# Tuning a nanobody against a Pseudomonas DUF3077 domain-containing protein

Target, the DUF3077 domain-containing protein: MNTLSQVFTQPSTFGQTTSGAPLYSVQAGLPLSEVLEQVAINLDNAAVLCAETVDADLQTGRSMNQIIAQLVEASRGLIDAALDGCNHPGHLLDEVL

Starting nanobody, numbered sequentially along the chain: QVQLVESGGGLVQAGGSLRLSCAASGFTSSLQTMRWYRQAPGKEREWVAAIIVSIGFKYYADSVKGRFTISRDNAKNTVYLQMNSLKPEDTAVYYCNVVEYFSMFSPRQYWGQGTQVTVSA

Computed backbone of the complex, before any changes:
């Protein structure tokens, strides 16, 4: 018998306004497998952008770097939310039911 | 089997417009950069424009900024180059190029056969 508990995210914020308020939040209750798939997509896109900067002019390269930074920050937020979920699996199940 | 089919080239007077198309098929990865290059007689092939398909990021060579627009039809995997305010210097064979990423260290490149654009004074 294979009864597996699943990890679900806890809320995690990332990004800041100029006043320091959080900009983005990872939703609670996302399955770990879906979070990992999204992180892999973000990292793939960041890698493509890195390769494309080689021949870009200065302004275009700076724009690509800003997008890379955003993808990395969002990926860290997703991972943090999943890690928090690893520490609170029973609590997440009660909240989503 | 990967295929790239360019179309839309022709003869046009200076100041005119053309729209090139590149229909792409047979790719196994959605991580693609689709590009236009051009080669004038006696010159090296030069990059013109690109779009990173998965995120829609577009960028251009300085010589065409403000005159050329790259775009993509997501449903048909077709990329377009709208060329406005054409100059005699834009006369070249235009090539579609696709880079398909499976790994950032071993991308695969594909080239079309090219379409002629001739801009008369």
């Amino acid at each position: 018998m294979n009864t597996l508990s699943q990890v679900f995210t806890q809320p995690s914020t990332f990004g800041q306004t100029t006043s320091g308020a959080p900009l983005y939040s990872v939703q609670a209750g996302l399955p770990l497998s879906e979070v990992l798939e999204q992180v892999a997509i973000n990292l793939d896109n960041a890698a493509v952008l890195c390769a494309e900067t080689v021949d870009a002019d200065l302004q275009t390269g700076r724009s690509m770097n800003q997008i890379i930074a955003q993808l990395v920050e969002a990926s860290r937020g997703l991972i943090d939310a999943a890690l928090d979920g690893c520490n609170h699996p029973g609590h997440l199940l009660d909240e989503v039911l | 089997q990967v295929q790239l089919v360019e179309s839309g080239g022709g003869l046009v007077q200076a100041g005119g417009s053309l729209r090139l198309s590149c229909a792409a098929s047979g790719f196994t990865s959605s991580l693609q950069t689709m590009r236009w290059y051009r080669q004038a007689p006696g010159k090296e092939r030069e990059w013109v424009a690109a779009i990173i398909v998965s995120i829609g990021f577009k960028y251009y060579a300085d010589s065409v900024k403000g005159r050329f627009t790259i775009s993509r039809d997501n449903a048909k995997n077709t990329v377009y180059l709208q060329m406005n305010s054409l100059k005699p210097e834009d006369t070249a064979v235009y090539y579609c190029n696709v880079v398909e990423y499976f790994s950032m260290f071993s991308p695969r490149q594909y080239w079309g056969q090219g379409t002629q654009v001739t801009v008369s004074a």

All structures and binding changes described here are computed, and none has been measured.

## 1. What does Y59N + Y101R do?

The nanobody's Tyr59 (CDR2) and Tyr101 (CDR3) both hydrogen-bond to the target's Glu52. Tyr59 also rests against target Thr60 and Met64, and Tyr101 against Val48 and Ala51. Replacing both is predicted to impair binding, and the variant cannot be placed reliably. Losing both rings probably sacrifices nonpolar contact. The starting design remains the baseline, which changes only when a step beats it.

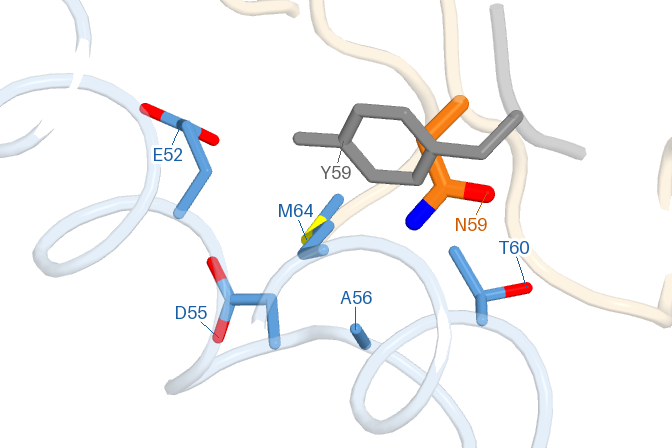
Y59N near target Glu52, Thr60 and Met64, with the old side chain gray, the new one orange and target residues blue. The close-ups each come from a single predicted structure, whose polar contacts are dashed; the text counts only contacts that most of the models share.

## 2. How does L31M + Y59N fare?

This step alters Leu31 in CDR1, which touches the target's Asp44, and again removes Tyr59. The variant is inferior by the score, with an uncertain binding mode. The recurring Asn59 may be too short and polar to replace the ring.

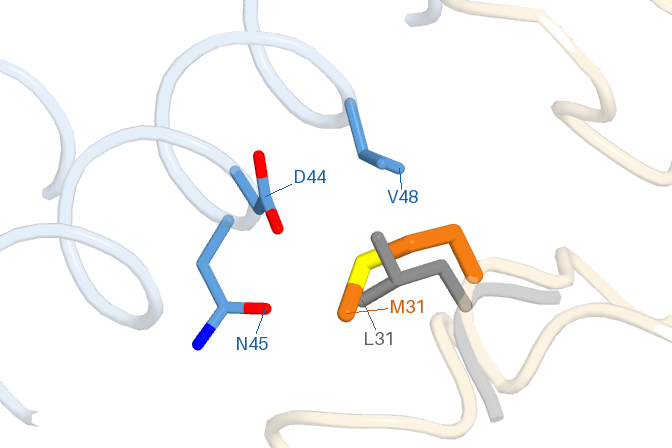
L31M near target Asp44, Asn45 and Val48.

## 3. What comes of T33M + Y59F?

Thr33 in CDR1, like Tyr59, offers a hydroxyl to the target's Glu52. Predicted binding is reduced, and no dependable complex emerges. Neither replacement can donate a side-chain hydrogen bond, which may leave the carboxylate short of partners.

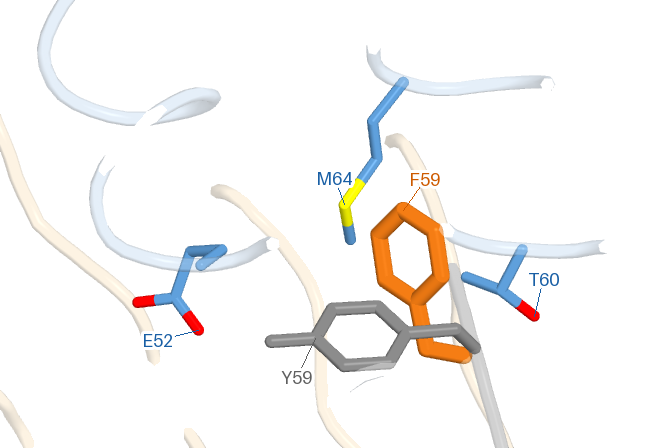
Y59F overlaid on the earlier pose, near target Glu52, Thr60 and Met64.

## 4. What about L31I + T33D + I55N?

Leu31 meets the target's Asp44, Thr33 bonds to its Glu52, and Ile55 in CDR2 lies against its Asn45 and Leu49. The combination is predicted to be damaging and leaves the placement unclear. Asp33 may repel Glu52, while Asn55 would suit the nonpolar Leu49 poorly.

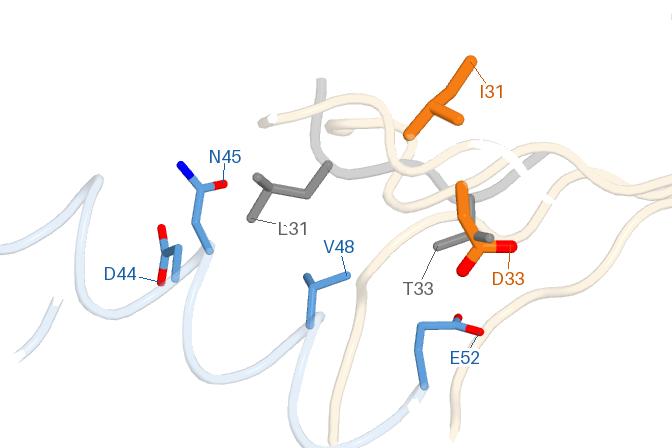
T33D + L31I overlaid on the earlier pose, near target Asp44, Val48 and Glu52.

## 5. Where does T33L + Y101Q lead?

Both original residues hydrogen-bond to the target's Glu52, and Tyr101 also covers its Val48 and Ala51. The pair is predicted to impair binding, with no convincing complex. Leucine lacks threonine's hydroxyl and glutamine lacks tyrosine's flat face, so either could be responsible.

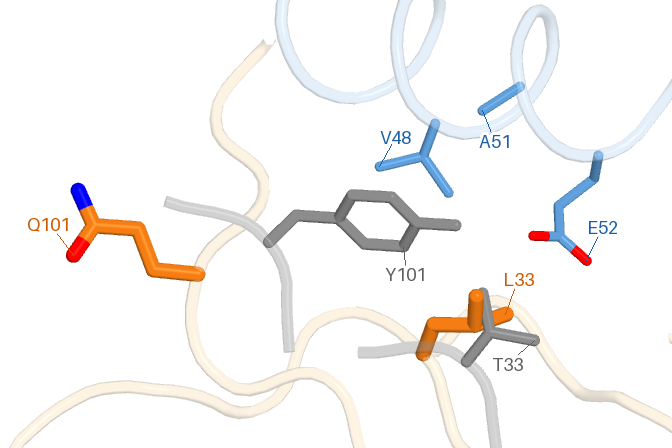
Y101Q + T33L near target Val48, Ala51 and Glu52.

## 6. What happens with L31I + F57M + Y59P?

Leu31 touches the target's Asp44. In CDR2, Phe57 spans target Thr60, Ser63, Met64 and Ile67, beside Tyr59 and its bond to Glu52. This variant is superior by the score and becomes the baseline.

Ile31 makes no lasting contact, Met57 keeps target Met64 and Ile67, and Pro59 keeps only Met64. The nanobody repositions: its Gln32 reaches target Val48 and its Tyr37 hydrogen-bonds to target Asp55, while its Lys65 loses a salt bridge to target Asp57. The substituted residues touch less than before, so the gain may come from the new arrangement.

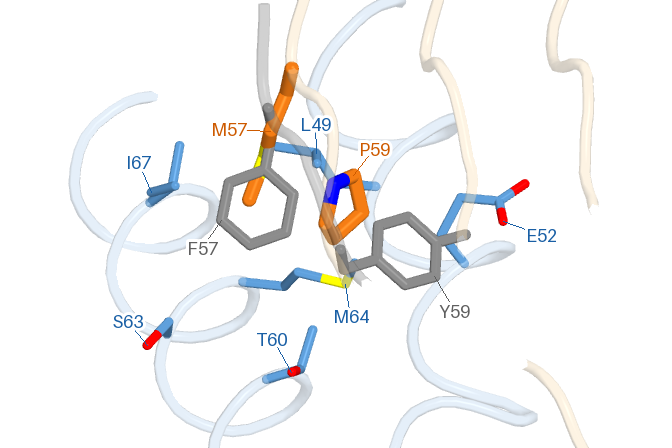
F57M + Y59P near target Glu52, Met64 and Ile67.

## 7. How does I31N + S54G compare?

Ile31 has no regular partner, while Ser54 in CDR2 hydrogen-bonds to the target's Asn45. Predicted binding is sharply reduced, and the placement becomes unreliable. Glycine removes that bond and may loosen the loop, but the contacts do not explain so large a drop.

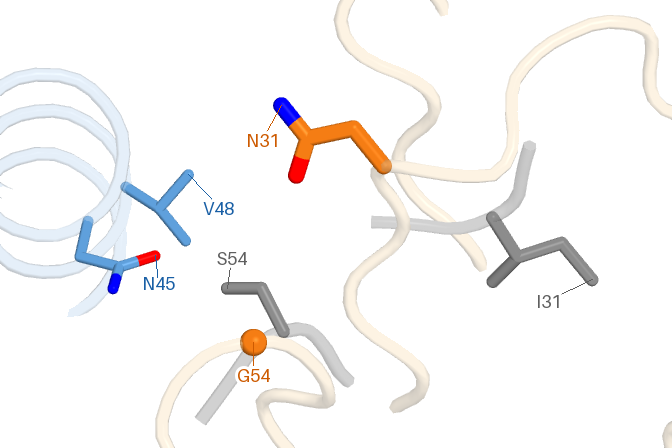
S54G + I31N near target Asn45 and Val48.

## 8. What is the effect of I55V + Y101F?

Ile55 contacts the target's Asn45 and Leu49, while Tyr101 now only grazes its Asp44. The pair is predicted to be tolerated, with little change, and the baseline stays. Val55 retains Asn45 alone, and Phe101 has no persistent contact. The tyrosine hydroxyl probably contributes little in this orientation.

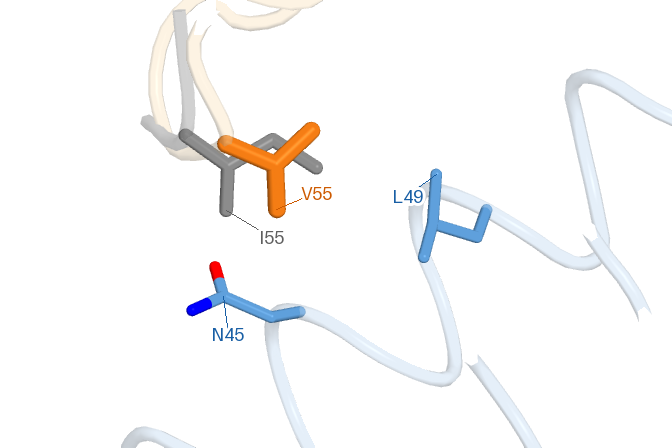
I55V near target Asn45 and Leu49.

## 9. What follows from R35F + Y101S?

Arg35 in CDR1 forms a salt bridge with the target's Glu52, and Tyr101 remains peripheral. These substitutions are predicted to be severely damaging, and no trustworthy complex results. Removing Glu52's positive partner is a plausible cause, though Ser101 may contribute.

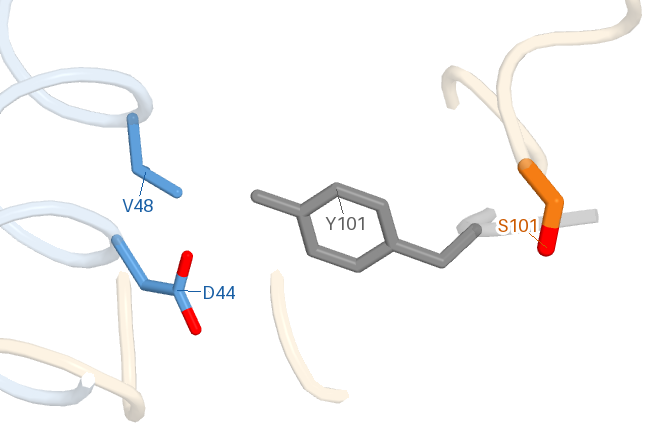
Y101S overlaid on the earlier pose, near target Asp44 and Val48.

## 10. How does S54G + M57F + P59Y turn out?

This step restores both original CDR2 rings and removes Ser54's bond to the target's Asn45. Met57 and Pro59 both touch target Met64, and Met57 also reaches Ile67. The result is inferior by the score, with an unresolved binding mode. Restoring the rings may undo the arrangement from step 6.

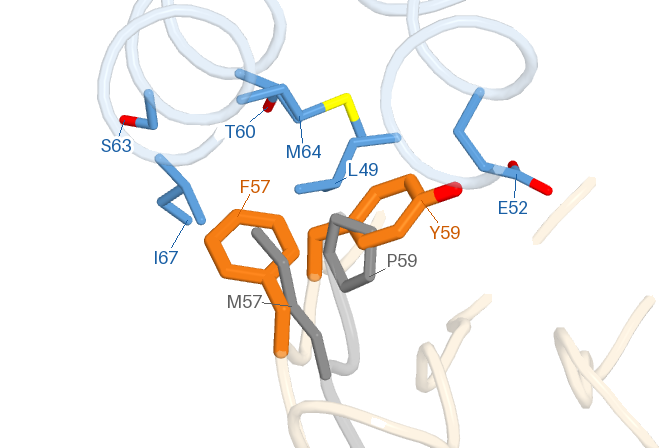
M57F + P59Y near target Glu52, Thr60, Met64 and Ile67.

## 11. What does P59W + M104A bring?

Pro59 sits against the target's Met64, while Met104 in CDR3 has no consistent partner. The pair is predicted to impair binding greatly, and the nanobody cannot be positioned with confidence. The contacts offer no clear explanation.

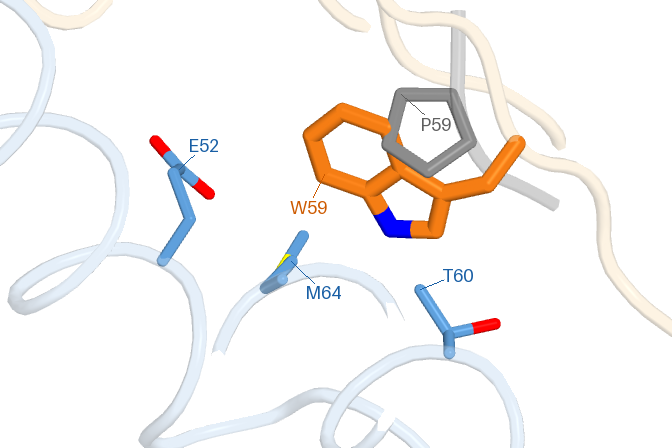
P59W near target Glu52, Thr60 and Met64.

## 12. And I31N + P59W?

Pro59, next to the target's Met64, again becomes tryptophan, now alongside a change to the unengaged Ile31. Predicted binding is improved, and both substitutions enter the baseline.

Trp59 covers target Glu52, Thr60 and Met64, while Asn31 meets Asp44 and Val48. The nanobody moves again, giving up the Gln32 and Tyr37 contacts but bringing its Ile52 onto target Val48 and Leu49, and its Tyr101 onto Ala51. The broad indole probably suits this helical surface. Yet each substitution also appeared in a much poorer variant, so context seems to matter.

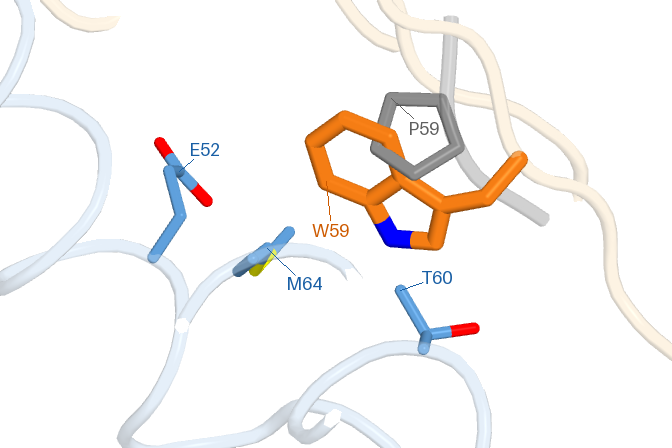
P59W beside target Glu52, Thr60 and Met64.

## 13. What changes with I55N + W59L + Y101N?

Ile55 touches the target's Asn45 and Leu49, Trp59 its Glu52, Thr60 and Met64, and Tyr101 its Val48, Ala51 and Glu52. The trio is predicted to be damaging.

Asn55 hydrogen-bonds to target Asn45 but leaves Leu49, Leu59 trades Thr60 for Leu49, and Asn101 keeps only Val48. As the nanobody shifts, its Tyr37 and Trp47 gain hydrogen bonds, but Asn31 disengages and Thr33 loses its bond to target Glu52. The new polar contacts apparently cannot offset these losses.

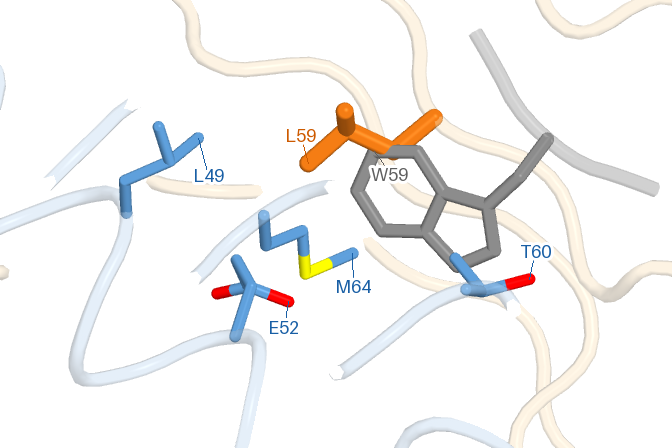
W59L near target Leu49, Glu52, Thr60 and Met64.

## 14. What results from I52M + W59A?

The nanobody's Ile52 (CDR2) nestles against target Val48, Leu49 and Glu52, near the patch under Trp59. This variant is far inferior by the score and has no reliable placement. Alanine may leave a gap, and flexible methionine may fit less snugly than isoleucine.

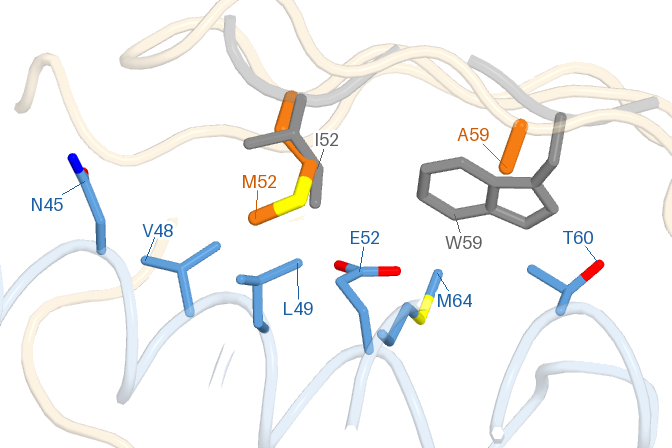
I52M + W59A near target Val48, Leu49, Glu52 and Met64.

## 15. How does I55V + M104A perform?

Ile55 contacts the target's Asn45 and Leu49, and Met104 brushes its Ala47 and Cys50. Predicted binding is reduced. Val55 keeps only Asn45, Ala104 just skims Ala47, and the nanobody's Asn31 loses target Asp44. With valine tolerated in step 8, suspicion falls on Ala104, although it is never tested alone.

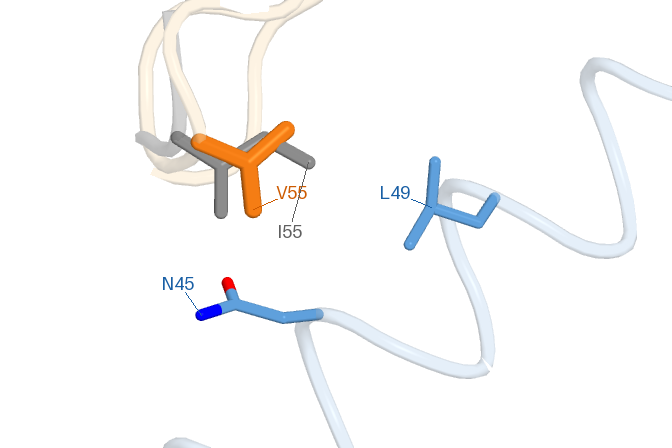
I55V near target Asn45 and Leu49.

## 16. What do N31R + Y101E do together?

Asn31 lies against the target's Asp44 and Val48, and Tyr101 covers its Val48 and Ala51 while bonding to Glu52. The pair is predicted to impair binding severely, leaving no credible complex. Arg31 could in principle pair with Asp44, but Glu101 probably brings repulsion near Glu52 as well as removing the ring.

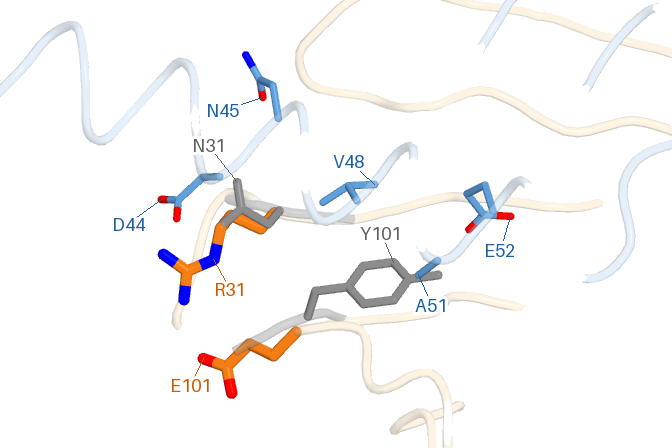
N31R + Y101E overlaid on the earlier pose, near target Asp44, Val48 and Glu52.

## 17. What becomes of S54G + I55V?

Both CDR2 residues meet the target's Asn45, Ser54 through a hydrogen bond, and Ile55 also touches its Leu49. The pair is predicted to be advantageous and joins the baseline.

Gly54 only grazes Asn45, Val55 holds both Asn45 and Leu49, and the nanobody's Ile52 loses target Val48. Contacts do not account for the gain. Glycine may let the loop settle, but only in some settings, given steps 7 and 10.

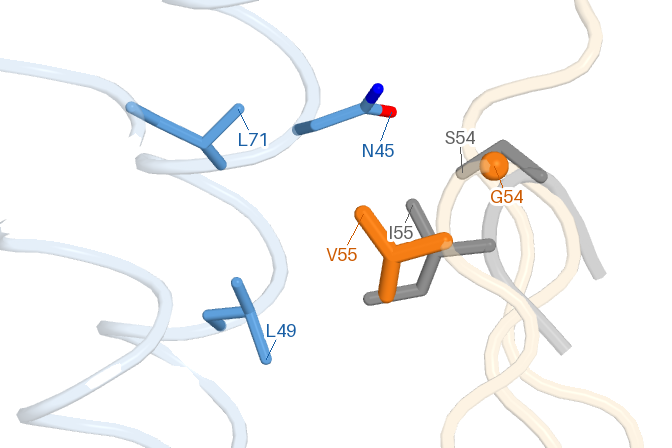
I55V + S54G near target Asn45, Leu49 and Leu71.

## 18. Where does M57F + F102R leave the design?

Met57 touches the target's Met64 and Ile67, while Phe102 in CDR3 has no stable partner. The pair is predicted to improve binding and is kept.

Phe57 regains target Thr60 and Ser63 alongside Met64 and Ile67, and Arg102 stays unengaged. The wider aromatic coverage may help beside Trp59, though an indirect benefit from arginine on this acidic target is also possible.

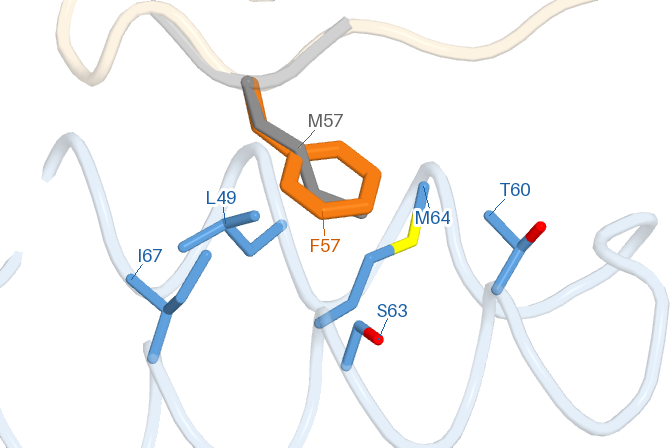
M57F near target Thr60, Ser63, Met64 and Ile67.

## What does this target want?

The best design overall carries L31N + S54G + I55V + Y59W + F102R. It is far superior to the start by the score, although its modelled interface is only moderately certain.

Final sequence: QVQLVESGGGLVQAGGSLRLSCAASGFTSSNQTMRWYRQAPGKEREWVAAIIVGVGFKWYADSVKGRFTISRDNAKNTVYLQMNSLKPEDTAVYYCNVVEYRSMFSPRQYWGQGTQVTVSA

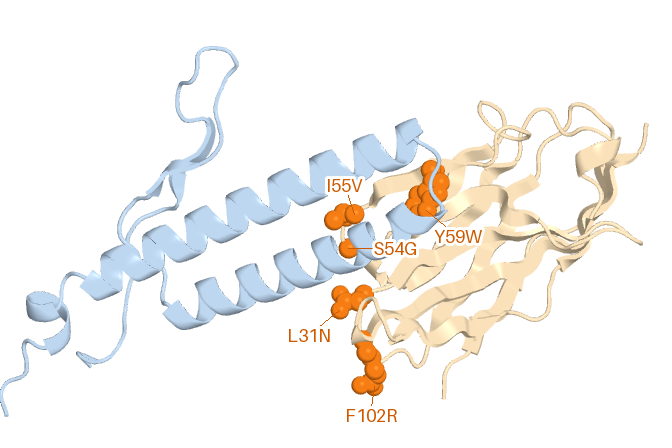
The final complex, with the target pale blue, the nanobody pale orange and side chains that differ from the start as orange spheres.

The predictions favor surrounding the target's Glu52 with complementary nanobody side chains: a positive Arg35 and the hydroxyls of Thr33 and Tyr101. A neutral amide, Asn31, supplies a hydrogen bond to target Asp44.

Around these polar anchors, they favor nonpolar coverage of the target's helices. The nanobody's branched Ile52 and Val55 meet target Leu49, and its aromatic Phe57 and Trp59 share Thr60 and Met64. Its Tyr101 covers target Val48 and Ala51, and its Met104 reaches Cys50 and Ala51.

The predictions argue against acidic residues near target Glu52, replacing nanobody Thr33 or Arg35, shrinking Trp59 or Met104, and putting asparagine at 55 or a nonaromatic residue at 101. Every step combines substitutions, so these preferences are inferences, and Asn31, Gly54 and Trp59 appear to pay off only with suitable partners.